Side-chain replacements in a minibinder against a Wzt C-terminal domain-containing protein

Target, from a Candidatus Aminicenantes bacterium, possibly one domain of the protein: MEQISTPMVNAMLVCDSVIDEAITNKKSLMGIFENINVTEFPYVHHSLCVYVKLTQIGGKHYFRLELIDLQNGTINAKIETPEALTIDESKDTLEFVYTLKNLRFKHAGDYEFRILVDQNLVYKKSFGVQKQPRGK

Starting binder, 94 residues: NSPFASIEIDDEDQREVLREFLRSVERQEFEIIAARAREFDGDTVLAFIVENDDGDQSFVQLQFNEDGELIALGITSNNGKAFRFDRDRDRDDD

Here is the predicted structure of the unmutated complex.
């Protein structure tokens, strides 16, 4: 019922980079995309980020974030907390930024980030990598 | 003595990034309260939870390929004082 608050995803966005402004404590998401258009494979994307903002996340929780190649089900990248992370219940938010440098894509297809809290899938966000004819 | 003595750091580039991380933890007045080293597809994965005197916690994960290059960084922040670590070496050197 009202028991445990269910985590809510305020945002989950894939982008080129996330800039954290030290003085303001604000983040800027640069180059938000749904698709990467490339001319040839293999393709190396210099910097790829996923930004996740969660609310109703106070207390002690384990977090896992996975990047999955939907064509073959392979986990291409993952991140998981070594212990439960404690989030102040009065603040009740968490921002999670995962940056992948020089991520290699061997083929076209759809890829998906998944965020899990305490082993439960909370949200997923996909993006595509597509071959585009030369000239653009 | 410390959890870091048990973490295998095989490469000079890995050691340099880890030193920068440790200096950043100290400079921002955080302490490492949990650490874990694992392997993922040949990569070295170091995961940390850091905490300041106010009890604000952040998670940080550093992932290095077999050549010792940092290829992934995960970090959390909240509404309170956020632990910051920016490891874009090309930007930082400018």
């Amino acid at each position: 019922m009202e028991q445990i608050s269910t985590p809510m995803v305020n945002a989950m966005l894939v982008c080129d980079s996330v800039i954290d402004e030290a003085i303001t404590n604000k983040k800027s998401l640069m180059g938000i995309f749904e698709n990467i258009n490339v001319t040839e494979f293999p393709y190396v994307h210099h910097s790829l980020c996923v930004y996740v903002k969660l609310t109703q996340i106070g207390g002690k929780h384990y977090f896992r974030l996975e990047l999955i190649d939907l064509q073959n089900g392979t986990i291409n990248a993952k991140i998981e907390t070594p212990e439960a992370l404690t989030i102040d219940e009065s603040k009740d938010t968490l921002e999670f930024v995962y940056t992948l440098k020089n991520l290699r894509f061997k083929h076209a297809g759809d890829y998906e980030f998944r965020i899990l809290v305490d082993q439960n899938l909370v949200y997923k966000k996909s993006f595509g990598v597509q071959k585009q004819p030369r000239g653009k | 003595n410390s959890p870091f003595a048990s973490i295998e750091i095989d490469d000079e580039d890995q050691r340099e990034v880890l030193r920068e991380f440790l200096r950043s933890v100290e400079r921002q007045e955080f302490e490492i309260i949990a650490a874990r080293a694992r392997e993922f597809d040949g990569d070295t994965v170091l995961a940390f939870i850091v905490e300041n005197d106010d009890g604000d916690q952040s998670f940080v994960q550093l992932q290095f390929n077999e050549d010792g290059e940092l290829i992934a960084l995960g970090i959390t922040s909240n509404n309170g004082k956020a632990f910051r670590f920016d490891r874009d070496r090309d930007r930082d050197d400018d």

The site centered on an exposed strand of the target. Binder I71, L73, I75 and S77, in the fourth strand, made backbone hydrogen bonds with target K101, T99, V97 and E95, respectively. Alongside, the binder's first three strands covered the target from K78 to L85. None of these binders was made or assayed, so all structures and outcomes are predictions. Each mutant was compared with its parent, the best design up to that point.

R36V, Q57S and S58M were together predicted to be harmful. In the binder's first strand, valine still touched target P82 but could not keep arginine's salt bridge to target E80. In the third strand, serine lost glutamine's hydrogen bond to the target T86 backbone, and methionine remained peripheral. The lost polar contacts may explain the decline.

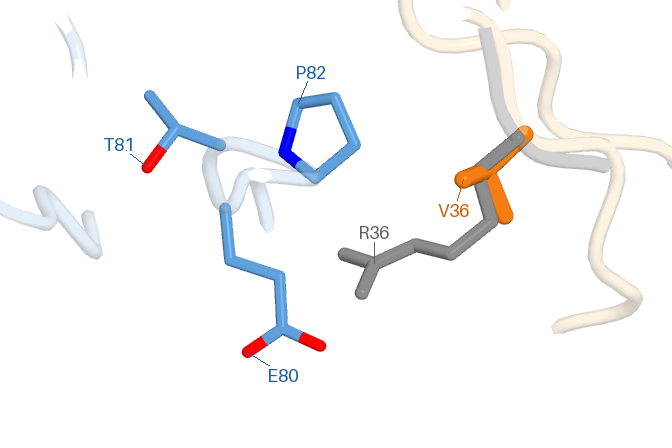
R36V near target E80, T81 and P82, with the old side chain gray, the new one orange and target residues blue. Only one of the repeated predictions is pictured each time, with dashes for its possible hydrogen bonds; the description keeps to bonds found in a majority of the models.

The mutant with I49W, F59H and L73F was predicted to destabilize the complex. Binder F59, in the third strand, had lain against target I79 through P82, L85 and F96. The smaller, more polar histidine reached only L85, as did tryptophan in the second strand, where isoleucine had also met target P82 and E83. The binder shifted, and new packing between its F73 and target T99 apparently did not compensate.

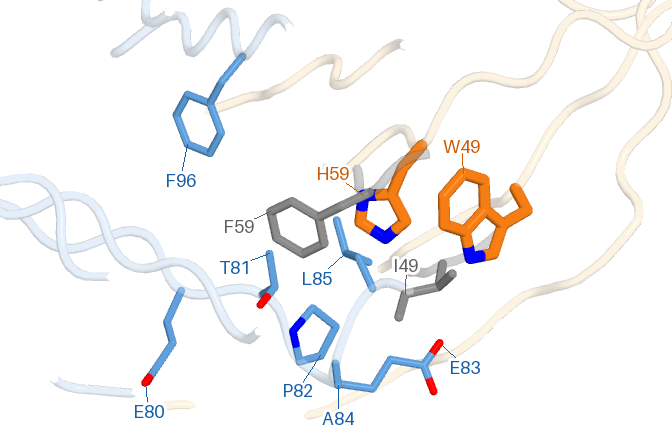
F59H and I49W near target E80 through L85 and F96.

A large destabilization was predicted for A47L, Q63E and T76R. Binder T76 had rested on target L94 and F96. Arginine hydrogen-bonded to target T81 but brought a long, charged side chain against L85 and F96, probably a poor match for that greasy patch. Binder L47 still met target P82, E63 had no lasting contact, and the pose moved.

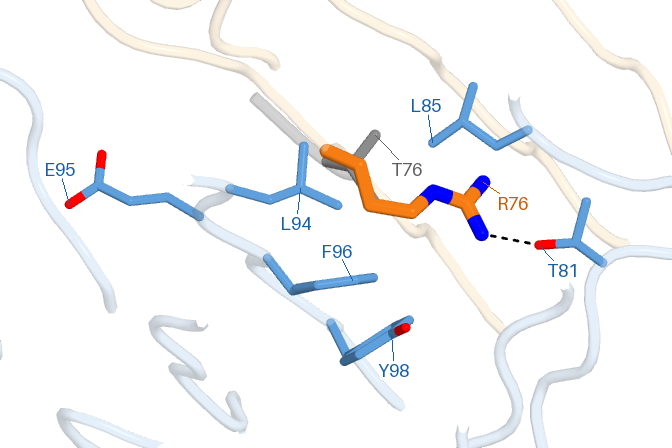
T76R near target T81, L85, L94 and F96.

F59W, I71L and N78K were predicted to be very harmful. Of phenylalanine's target partners, tryptophan retained only L85, and the binder shifted, perhaps to accommodate the larger ring. Binder L71 kept its backbone bond to target K101, while K78, in the loop after the fourth strand, gained packing on target L94.

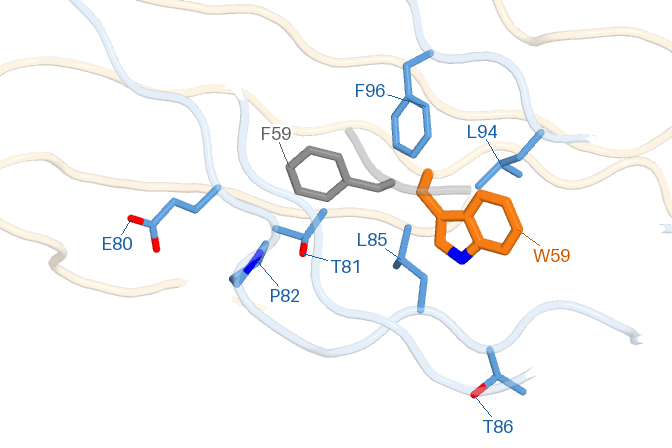
F59W near target T81, P82, L85 and F96.

The combination of D41F, I49M and Q57E was predicted to be harmless, though no improvement, and was not kept. Binder position 41 stayed off the target, M49 merely grazed target L85, and E57 let go of target T86. Meanwhile, binder R36 switched its salt bridge from target E80 to E83, and R38 picked up target P82. These gains may have offset the losses.

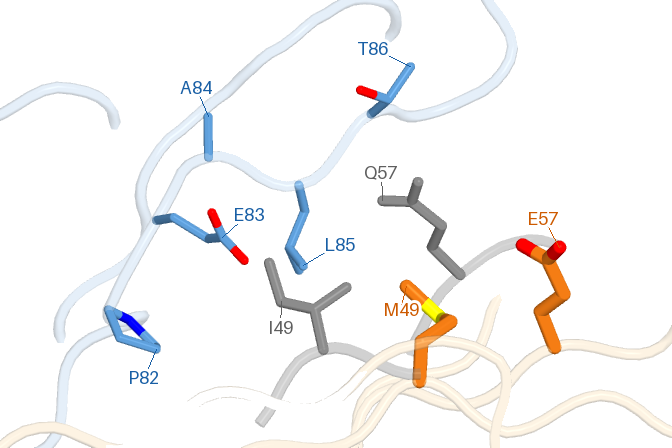
I49M and Q57E near target P82, E83, L85 and T86.

F59L, I75E and D88L were predicted to destabilize the complex severely. Binder position 75 now paired with target T99 instead of V97, so the strand had slipped by two residues. Leucine at 59 no longer reached target P82, L85 or F96, and leucine at 88, in the second helix, removed a salt bridge to target K101.

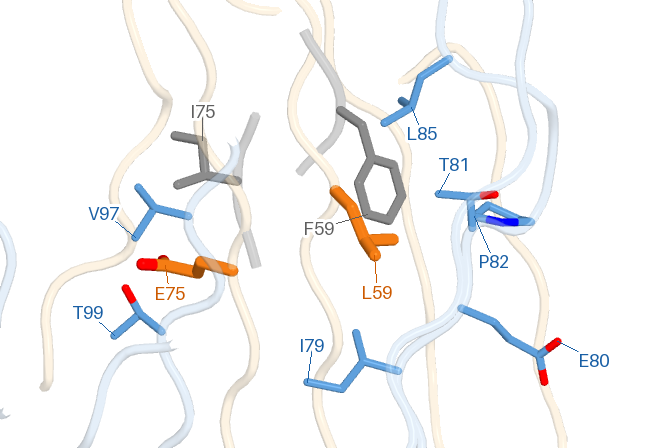
F59L and I75E near target I79 through P82, L85, V97 and T99.

Replacements R36P, F48D and R84V were predicted to be strongly harmful. Proline gave up the salt bridge to target E80, and the binder shifted until its loop residue 84, formerly on target A22, bonded to the T86 backbone. Proline lacks a backbone NH and aspartate is a poor strand former, so the binder's own sheet may have suffered.

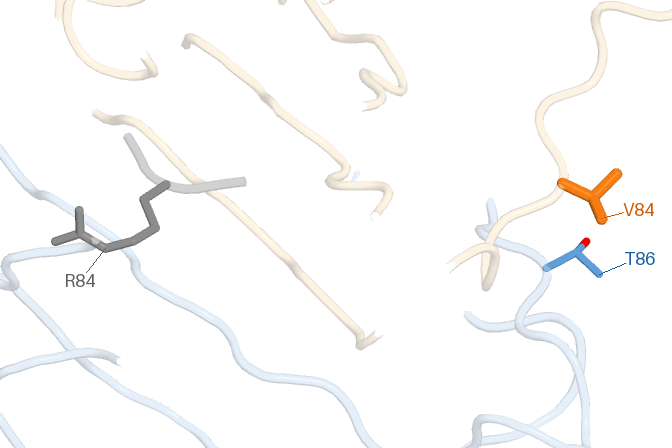
R84V near target T86, with the old binder laid onto the new pose.

L73I, S77N and N78Q were predicted to stabilize the complex, and this mutant became the parent. Binder N78 had only brushed target T93. Glutamine, one methylene longer, hydrogen-bonded to the target D88 backbone and packed against D88, K91 and L94. Binder I73 and N77 preserved the strand pairing, and N77 kept the bond to target K27. As the pose adjusted, binder R38 took over from R36 on target P82. The loop's longer reach was a plausible benefit, although no replacement was tried alone.

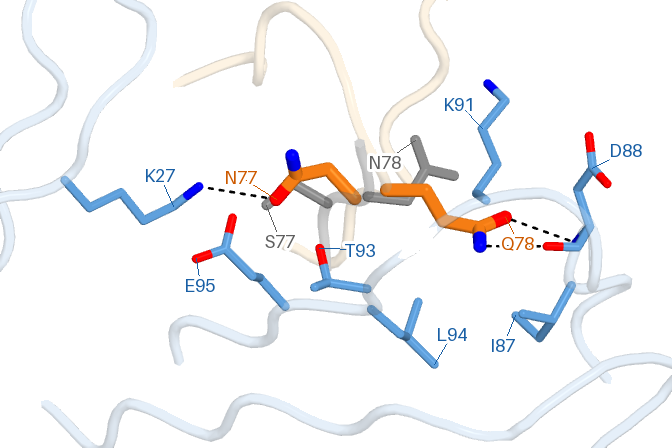
S77N and N78Q near target K27, D88, K91, L94 and E95.

For Q61E, I75A and D86S, the prediction was a large destabilization. Serine removed the salt bridge from binder loop residue D86 to target K101. Binder E61 still met target I79 and the E80 backbone, but placed a negative charge near an acidic residue. Binder A75 stayed paired with target V97, although alanine favors strands less than isoleucine does, and the pose shifted.

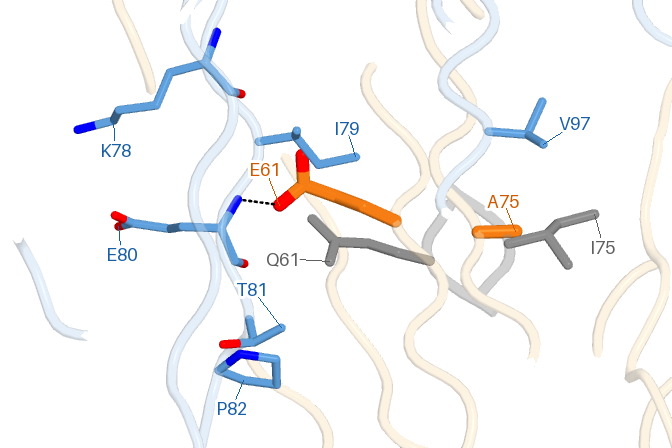
Q61E and I75A near target K78 through P82 and V97.

R38L, I71D and Q78Y were predicted to be very harmful, and the binder docked differently. Leucine lost arginine's hold on target P82, and aspartate formed a salt bridge with target R104 in place of the backbone pairing with K101. Tyrosine settled on target L85, L94 and F96, abandoning glutamine's bond to the D88 backbone. The new contacts appeared to be poor substitutes.

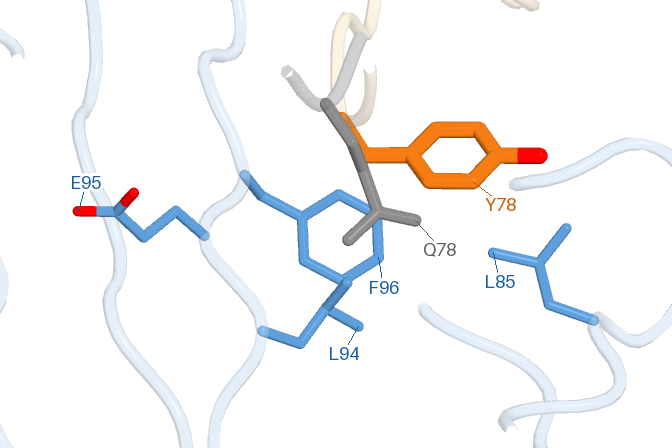
Q78Y near target L85, L94 and F96, with the old binder laid onto the new pose.

The mutant carrying F59Y, G74A and T76A was predicted to be helpful and took over as parent. Binder Y59 lay on target T81 and L85, where phenylalanine had met P82 and L85. In the fourth strand, the methyl group added at 74 packed on target Y98, which glycine had scarcely reached, and A76 kept target F96 while releasing L94. Small nonpolar side chains may have let the strand sit snugly against these rings, but the three contributions could not be separated.

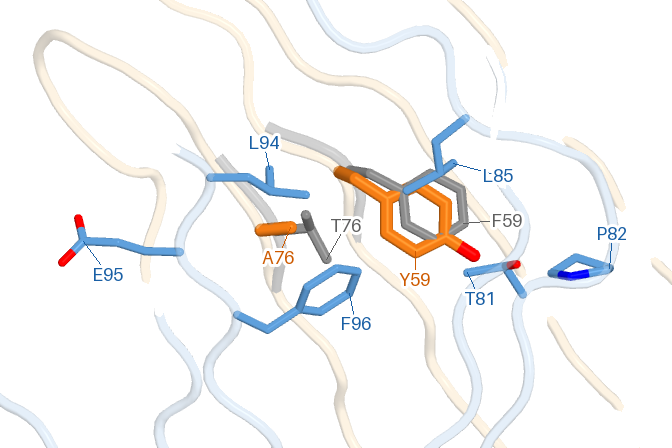
F59Y and T76A near target T81, P82, L85, L94 and F96.

L70V, I75A and R91E were predicted to destabilize the complex greatly. Binder V70 gained packing on target N102, A75 kept its backbone bond to target V97, and position 91 stayed clear of the target. These local contacts did not explain the result. Elsewhere, the shifted binder lost its packing on target P82 through R38 and V45, and the salt bridge from its D41 to target K78.

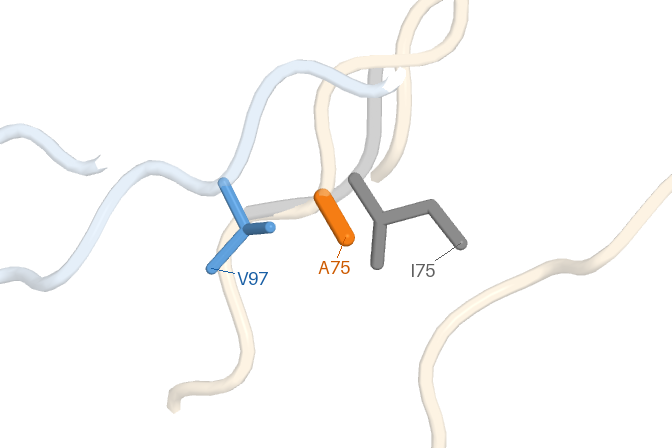
I75A beside target V97.

I73T, A74Q and Q78N were predicted to be harmful. Binder T73 remained paired with target T99, and Q74 touched target F96 as well as Y98. The shorter amide at 78 kept target K91 and the T93 backbone but lost I87, D88 and L94, suggesting that glutamine's length mattered.

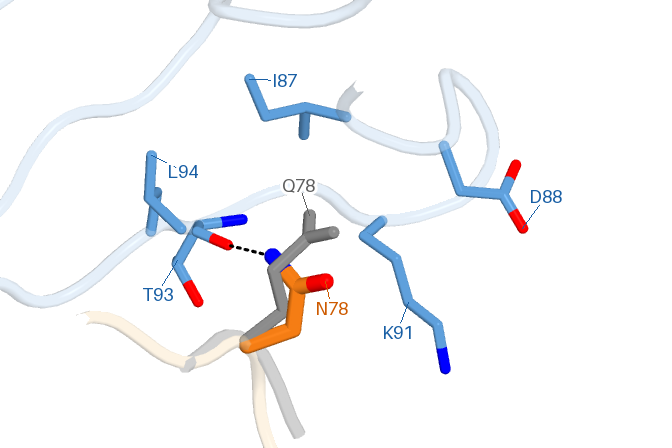
Q78N near target I87, D88, K91, T93 and L94.

Combined with I71L and I75F, Q78N was predicted to be severely harmful. Asparagine now held only the target T93 backbone. Binder L71 and F75 kept their backbone bonds to target K101 and V97, so the strand contacts left the size of the decline unexplained. Both replaced isoleucine, whose beta-branched shape may have helped hold the strand extended.

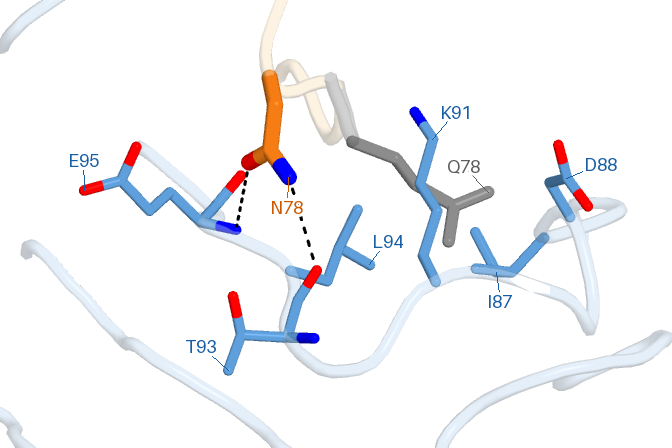
Q78N near target I87, D88, K91 and T93 through E95.

Y59E, I75Y and K81N were predicted to destabilize the complex greatly, and no reliable binding arrangement emerged. In the parent, binder Y59 had covered target T81 and L85, I75 had paired with target V97, and K81 had just skimmed target N25. Putting a carboxylate in place of the ring beside a leucine was one possible cause.

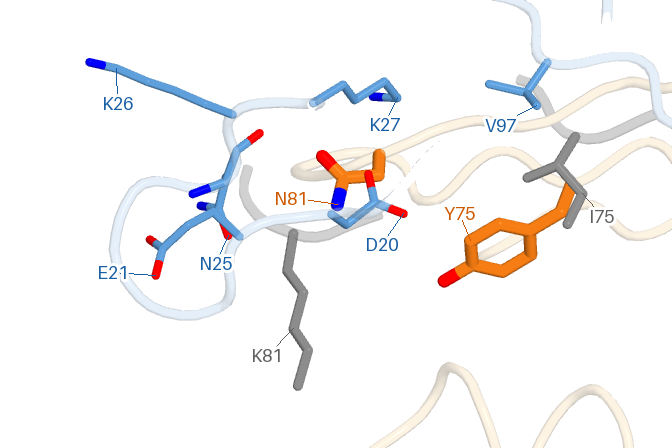
K81N and I75Y near target N25, K27 and V97, with the mutant laid onto the earlier design's pose.

R36N, R38Q and G80Y were predicted to be highly harmful. Tyrosine in the binder's loop gained packing and a hydrogen bond at target N25. However, neutral N36 could not keep the salt bridge to target E83, Q38 left target P82, and the pose moved. Losing both arginines near this acidic stretch probably outweighed the gain.

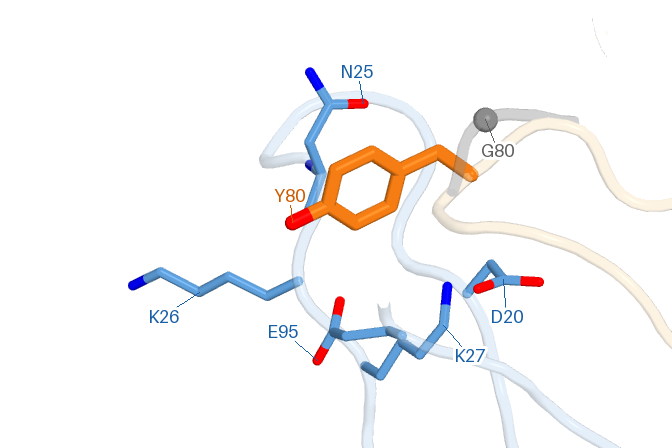
G80Y near target D20, N25 and K27, with the old binder laid onto the new pose.

Two reversions, Y59F and I73L, together with K81R, were predicted to destabilize the complex. Phenylalanine moved off target L85 to lie along I79 through P82, and binder R81 made no lasting contact. Binder L73 paired with target K101 rather than T99, a slip in register that may account for the outcome.

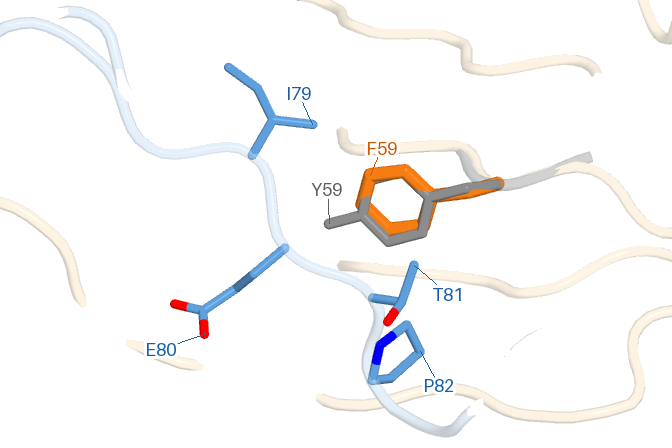
Y59F near target I79 through P82, with the old binder laid onto the new pose.

N79W, K81D and R89E were predicted to be harmful, with the binder in a different pose. Loop residue 79 lost its packing on target K91, and the tryptophan only grazed target D20, K27 and E95. Binder D81 lay close to target D20, where like charges would be expected to repel, and E89 had no steady partner.

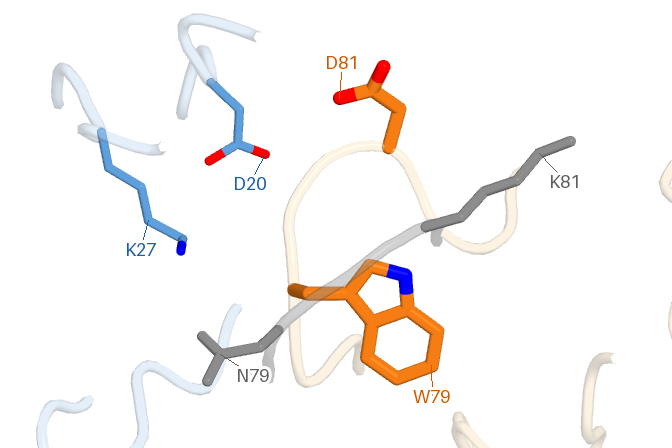
N79W and K81D near target D20 and K27, with the old binder laid onto the new pose.

The best design overall carried F59Y, L73I, G74A, T76A, S77N and N78Q, and its interface was predicted with confidence.

Final binder: NSPFASIEIDDEDQREVLREFLRSVERQEFEIIAARAREFDGDTVLAFIVENDDGDQSYVQLQFNEDGELIAIAIANQNGKAFRFDRDRDRDDD

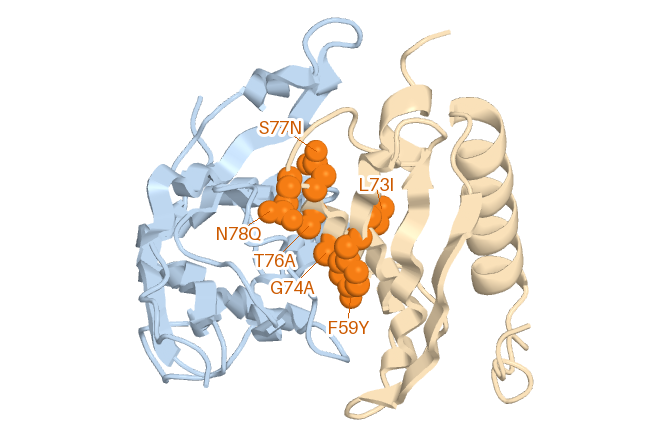
The final complex, with the target pale blue, the binder pale orange and side chains that differ from the start as orange spheres.

The predictions favored a binder strand paired in register with target K101, T99, V97 and E95, with isoleucine at binder 71, 73 and 75, alanine at 74 and 76 against target Y98 and F96, and asparagine at 77 bonded to target K27. They also favored tyrosine at binder 59 over target T81 and L85, and glutamine at 78 reaching into the target's I87 to L94 stretch. Around this core, the preferred design set binder R36 against target E83, R38 on P82, D41 against K78, and D86 and D88 against K101, while binder Q61 and Q63 bonded to the target backbone at E80 and K78.

Since replacements always came in groups, the preference at any single position was an inference. The predictions argued against replacing binder I71 or I75, shortening Q78, adding charge at 59 or 76, removing the flanking salt bridges, and placing an acidic side chain beside target D20.